Mutations in a nanobody designed against an Anaerococcus DUF1871 family protein

Target, DUF1871 family protein from Anaerococcus: MKIDNIIKEWDPYSLFPFAPKDEYNAEINQIKSFIKKEKDIDNLAKYLESIFDVDFIYDENKKNFLEIAKELV

Starting nanobody binder, numbered sequentially along the chain: QLQLVESGGGLVQAGGSLRLSCTASGFYLHMGWFRQGPGKEREFVASILWISGITYYADSVKGRFTISRDNAKNTLYLQMNSLKSEDTAVYYCATKVILPLPGGGTTTEIYWGKGTRVTVSS

Predicted starting complex, target first:
Amino acid sequence: MKIDNIIKEWDPYSLFPFAPKDEYNAEINQIKSFIKKEKDIDNLAKYLESIFDVDFIYDENKKNFLEIAKELV
Amino acid sequence: QLQLVESGGGLVQAGGSLRLSCTASGFYLHMGWFRQGPGKEREFVASILWISGITYYADSVKGRFTISRDNAKNTLYLQMNSLKSEDTAVYYCATKVILPLPGGGTTTEIYWGKGTRVTVSS
């Protein structure tokens, strides 16, 4: 699945390989639902910021929500 | 310097138990165990987020293996019960640390131990 692969490769919380591959399934399902009704890249980036806790994104280069939103659409 | 020292490997009978230890020096985000069996790729076994204590397990070990930590000793443990021949592998301790970036912010990096061998005989 394209969305699944993008989120797992992004790995915003830097969990992998220290966690099972399905650890982001809840967020992936939220993103899939959002994208069904909204395709605007800026709105998707804001949505990503709302569902991922920035305080637990320890790699500064992974705070790239707009870039990830562009890949997801 | 971050150094990871595994111990506790050995030969054990199927159905038996073994406890692995990993002592580390430094600051950690995530610590865990991986294993590589004969002719196989290295696979995730179990891990713990150091500060929060949240644990993760591979499906193949759930209910049999328990990861734990002793913060005072900077030591990670893996209690392995109900061992099977399929658990035969070199077990590696690994840690993910937070590092400062040039110019500000942080990133993460993974360090690996040398491994300790576990052999489960029938």

All structures and binding effects described here are computed rather than measured.

Round 1. Mutating binder tyrosine 56 to alanine weakens predicted binding, and the starting design remains the current lead. The tyrosine rests against target Ala19 and Pro20 in a loop and Glu23 in a helix. The variant cannot be placed reliably, probably because a methyl group cannot cover the surface that the ring does.

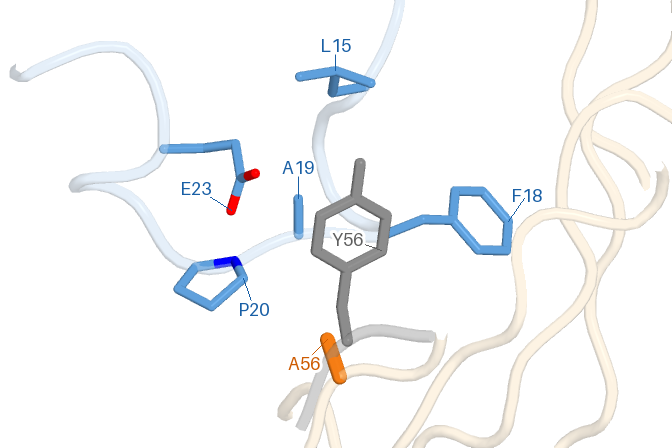
Tyrosine 56 to alanine, with the old side chain gray, the new one orange and target residues, including Ala19, Pro20 and Glu23, blue. In every panel, a dashed line is a polar contact in that particular model; only those that persist from model to model count as bonds in the text.

Round 2. Serine 47 to arginine with threonine 95 to histidine is strongly disfavored by the calculation. Binder Ser47 lies against target Phe18 and hydrogen-bonds to its backbone, while Thr95 only grazes that residue. No dependable complex emerges. Arginine may crowd the target loop, but this round does not separate the two mutations.

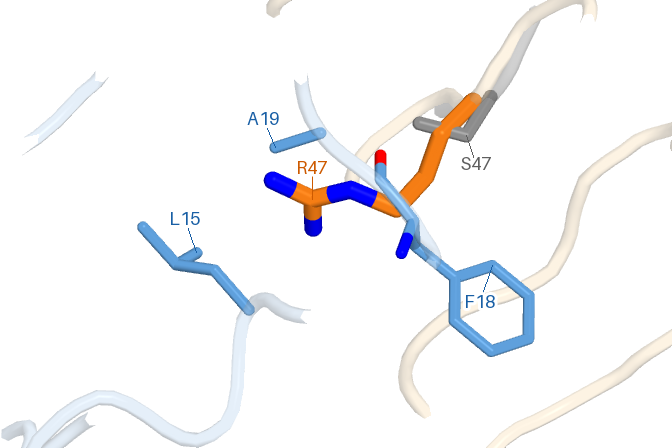
Serine 47 to arginine, overlaid on the current lead's pose near target Leu15, Phe18 and Ala19.

Round 3. With serine 47 to arginine and threonine 108 to isoleucine, predicted binding is much weaker. Binder Thr108 has only marginal contact with target Ser14 and Tyr58 in the current lead. The variant's placement is again uncertain, and suspicion falls on the arginine common to both pairs.

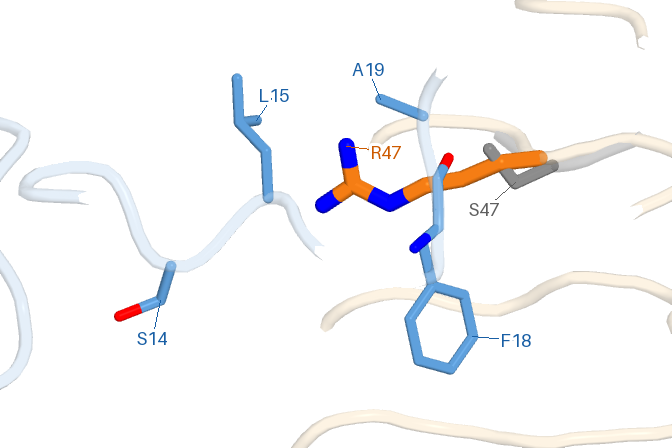
Serine 47 to arginine, superposed on the current lead's pose beside target Ser14, Leu15, Phe18 and Ala19.

Round 4. Isoleucine 110 to aspartate is favored by the calculation and is carried forward. Isoleucine sits against target Pro17 and Phe18, whereas aspartate only skims them and Phe16. Elsewhere, binder His30 gains contact with target Leu15 and a hydrogen bond to the Ser14 backbone, and binder Tyr56 gains one to target Glu23. Binder Lys96 loses its bond to Ser14, and binder Phe44 loses contact with target Ala19 and Pro20. The benefit may come from this resettling, since the aspartate itself touches so little.

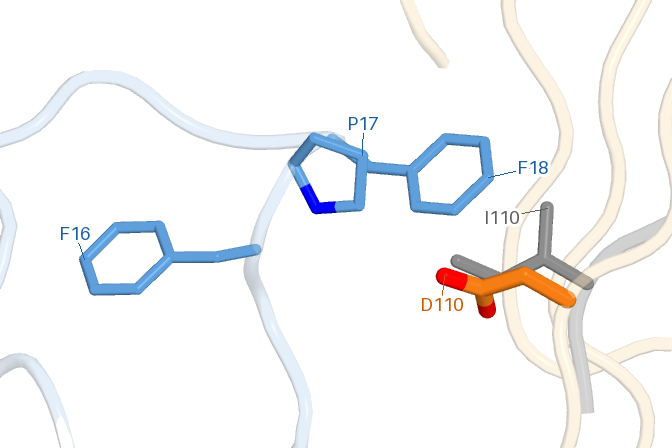
Isoleucine 110 to aspartate beside target Phe16, Pro17 and Phe18.

Round 5. Changing aspartate 110 to arginine gives a variant predicted to bind far worse. The light contact with target Phe16, Pro17 and Phe18 gives way to a poorly defined complex. Either the added length or the positive charge could be responsible, and aspartate stays.

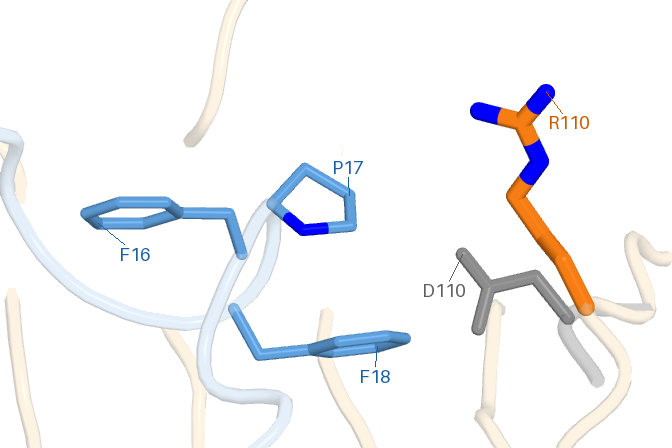
Aspartate 110 to arginine, overlaid on the current lead's pose by target Phe16, Pro17 and Phe18.

Round 6. Serine 47 to arginine alone greatly weakens predicted binding. The model finds no convincing arrangement, so this mutation is enough to account for rounds 2 and 3. Serine's short hydroxyl side chain reaches the backbone of target Phe18 in a space that is probably too tight for arginine.

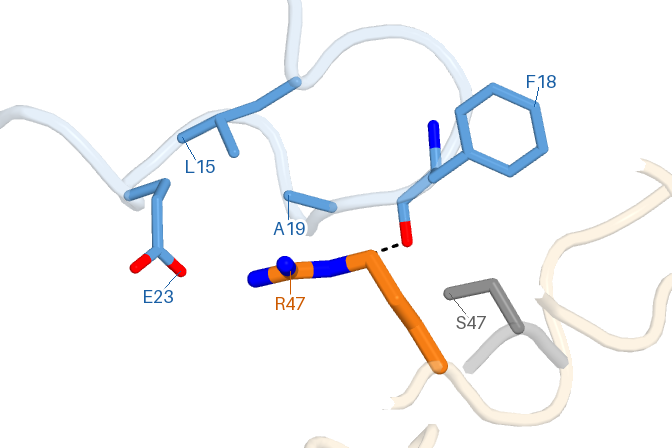
Serine 47 to arginine with target Leu15, Phe18, Ala19 and Glu23.

Round 7. The histidine 30 to phenylalanine variant is predicted to bind better and becomes the current lead. The new ring keeps contact with target Leu15 and Phe18 but gives up the hydrogen bond to Ser14. Binder Phe44 and Trp112 gain contact with target Pro20 and Pro17, respectively, while binder Tyr56 loses its bond to target Glu23. A nonpolar ring plausibly suits its hydrophobic neighbors well enough to outweigh the lost bonds.

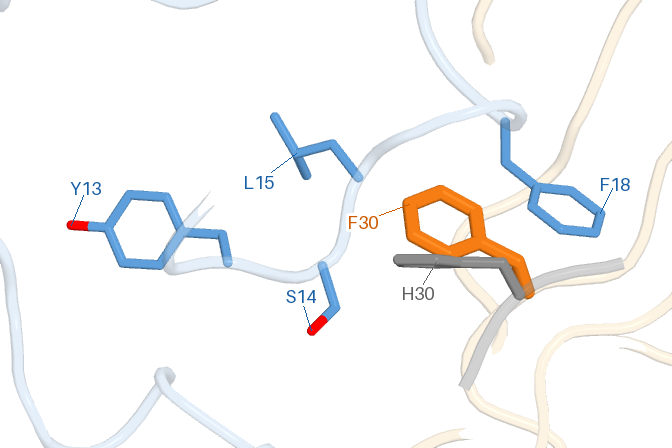
Histidine 30 to phenylalanine among target Tyr13, Ser14, Leu15 and Phe18.

Round 8. The calculation strongly disfavors lysine 96 to threonine. Lysine runs along target Ser14 and Phe18 and donates a hydrogen bond to the Phe16 backbone. Threonine, apparently too short for this role, scarcely reaches Phe18. Binder Phe44 also loses target Pro20, and a new hydrogen bond from binder Thr108 to target Ser14 does not compensate.

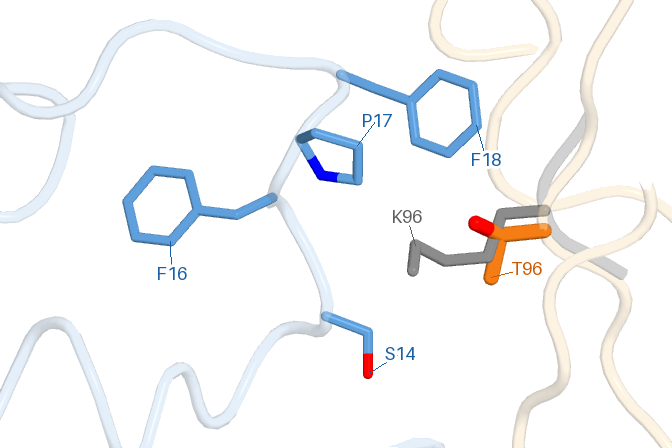
Lysine 96 to threonine next to target Ser14, Phe16, Pro17 and Phe18.

Round 9. Combining threonine 95 to phenylalanine with threonine 108 to serine makes predicted binding much weaker. Binder position 95 only brushes target Phe18 with either side chain. Binder Thr108 now fits against target Ser14 and Tyr58, whereas serine retains just a faint contact with Ser14. The missing methyl group may matter, as may the bulk at 95, but their shares are unresolved.

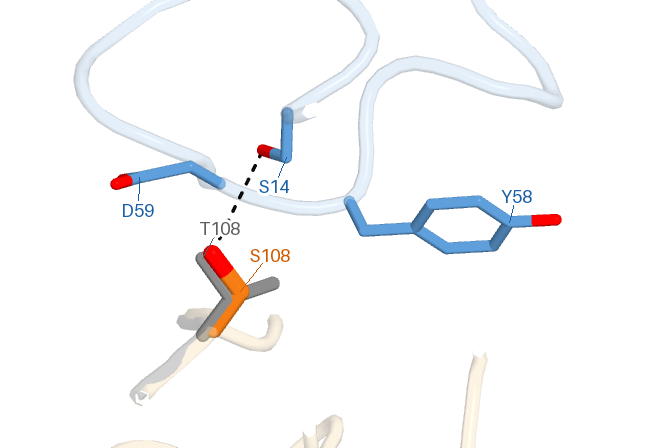
Threonine 108 to serine near target Ser14, Tyr58 and Asp59.

Round 10. A variant carrying lysine 96 to isoleucine and threonine 108 to asparagine is predicted to bind far worse. Together the original side chains contact target Ser14, Phe18 and Tyr58; their replacements cannot be positioned with confidence. Isoleucine cannot supply lysine's hydrogen bond to target Phe16, an explanation consistent with round 8, though asparagine may also contribute.

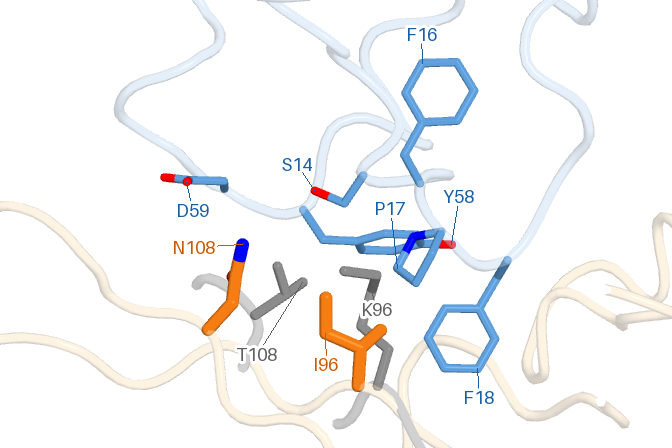
Lysine 96 to isoleucine and threonine 108 to asparagine, with target residues including Ser14, Phe16, Phe18 and Tyr58.

Round 11. Tyrosine 28 to leucine with valine 97 to alanine strengthens predicted binding, and both join the current lead. Neither position contacts the target consistently, before or after. Binder Thr108 gains a hydrogen bond to target Ser14, while binder Phe44 and Trp112 lose target Pro20 and Pro17, respectively. These contacts do not readily explain the gain, which could reflect an effect of either mutation on the binder's loop shape.

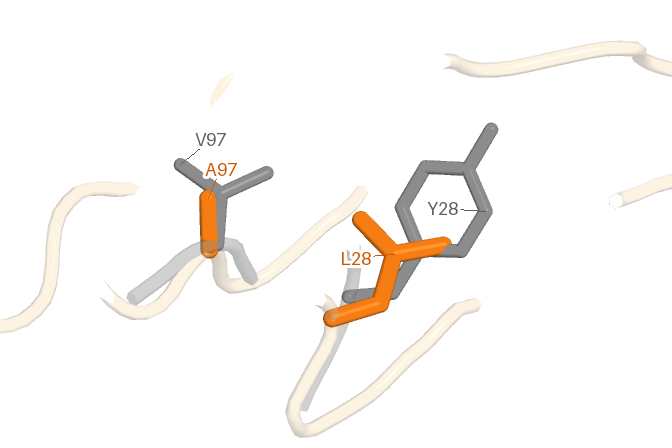
Tyrosine 28 to leucine and valine 97 to alanine, with no target residue near enough to draw.

Round 12. Glycine 32 to phenylalanine with alanine 94 to lysine is heavily disfavored by the calculation. Binder Ala94 sits against target Phe18, and Gly32 lies at the edge of contact with it. The variant yields no trustworthy complex, possibly because one or both larger side chains fill the space that Phe18 needs.

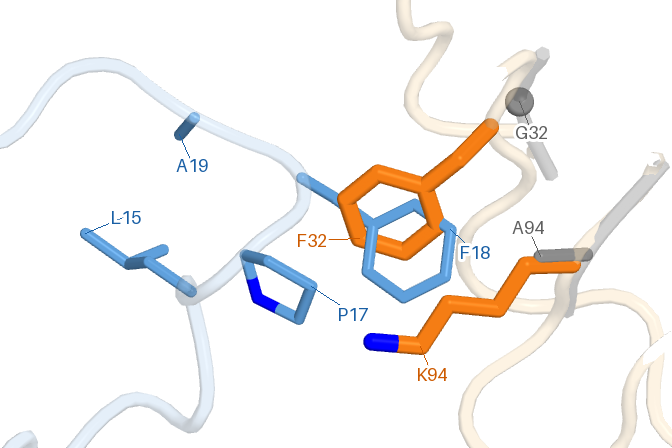
Glycine 32 to phenylalanine and alanine 94 to lysine, overlaid on the current lead's pose near target Leu15, Pro17, Phe18 and Ala19.

Round 13. Predicted binding is weaker with alanine 94 to isoleucine. Isoleucine still meets target Phe18, but binder Phe34 loses contact with that residue, and binder Thr108 no longer fits closely against target Ser14. The branched side chain seems to disturb how the target loop is seated, so alanine is the better fit.

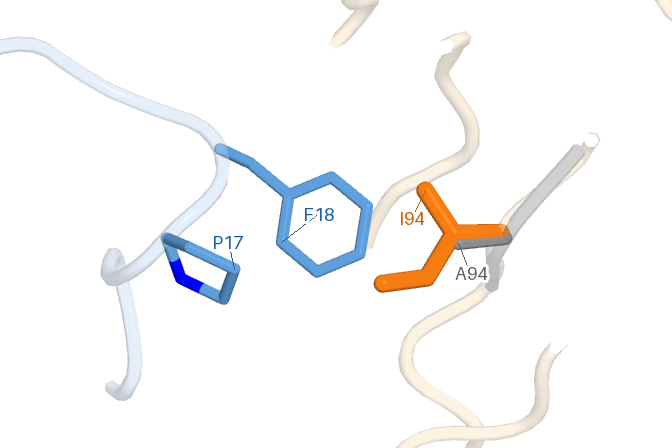
Alanine 94 to isoleucine beside target Pro17 and Phe18.

Round 14. Isoleucine 51 to valine leaves predicted binding essentially unchanged and is not retained. Isoleucine only grazes target Tyr58, and the shorter valine makes no lasting target contact, suggesting that this peripheral touch contributes little.

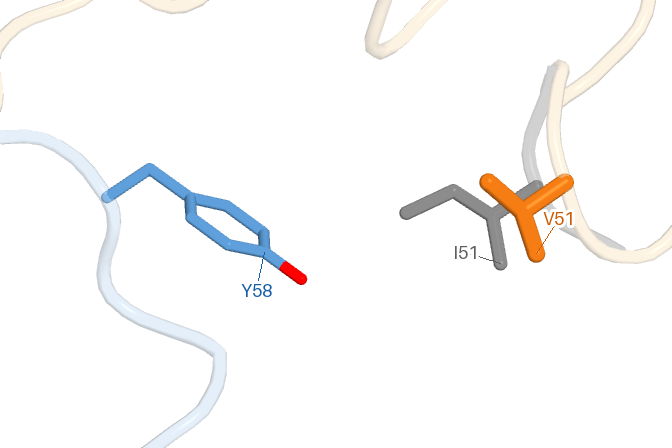
Isoleucine 51 to valine near target Tyr58.

Round 15. With threonine 107 to arginine and aspartate 110 to isoleucine, predicted binding is about the same, and the current lead stands. Binder position 107 keeps its backbone hydrogen bond with target Tyr58 but loses the bond to Asp59, while Ile110 restores close contact with target Pro17 and Phe18. Binder Thr108 leaves target Ser14 to hydrogen-bond with Asp59, and binder Lys96 regains its bond to the Ser14 backbone. Given round 4, the mutations may offset each other, but arginine is not tested alone.

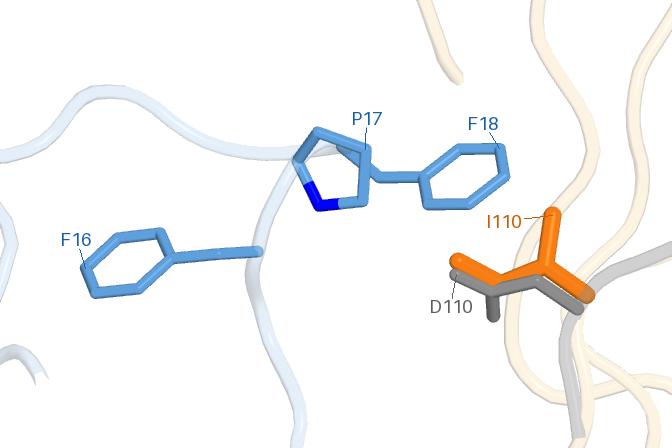
Aspartate 110 to isoleucine beside target Phe16, Pro17 and Phe18.

Round 16. The serine 47 to glutamate variant is predicted to bind much worse. Where serine hydrogen-bonds to the backbone of target Phe18, glutamate gives no well-defined binding mode. Long side chains of either charge fare poorly here, which suggests limited room or a cost of burying charge.

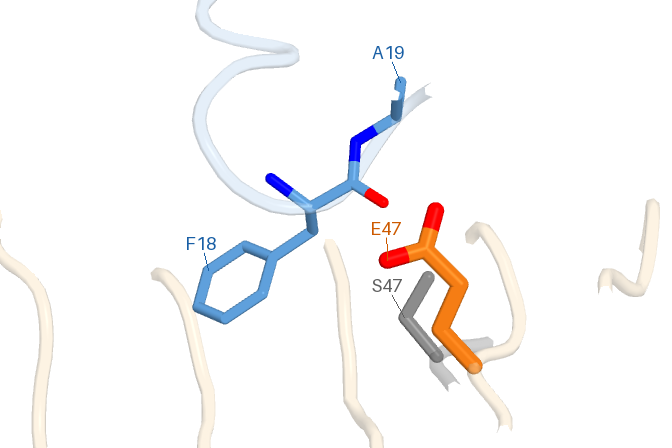
Serine 47 to glutamate near target Phe18 and Ala19.

The best design in the series is that of round 11, carrying tyrosine 28 to leucine, histidine 30 to phenylalanine, valine 97 to alanine and isoleucine 110 to aspartate. It is predicted to bind far better than the start, with moderate confidence in the modelled interface.

Final sequence: QLQLVESGGGLVQAGGSLRLSCTASGFLLFMGWFRQGPGKEREFVASILWISGITYYADSVKGRFTISRDNAKNTLYLQMNSLKSEDTAVYYCATKAILPLPGGGTTTEDYWGKGTRVTVSS

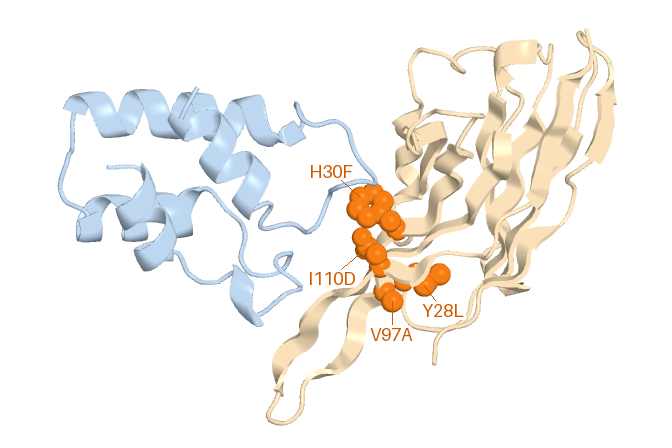
The final complex, with the target pale blue, the binder pale orange and side chains that differ from the start as orange spheres.

The predictions favor a binder that surrounds target Phe18 and its loop with aromatic residues (Phe30, Phe34 and Phe44) while leaving room through small ones (Ser47 and Ala94). Binder Ser47 and the long Lys96 hydrogen-bond to that loop's backbone, and binder Tyr56 covers target Ala19, Pro20 and Glu23. At a second patch, target Tyr58 to Glu60, binder Leu29, Ile98 and Leu101 supply nonpolar contact and Thr106 and Thr107 supply hydrogen bonds, although none is tested alone. Binder Thr108 bridges the two patches.

The calculation also favors aspartate at binder position 110 as a single mutation, and Leu28 with Ala97 as a pair. It disfavors long charged residues at 47, added bulk at 94, arginine at 110, and shorter replacements for Lys96 or Tyr56.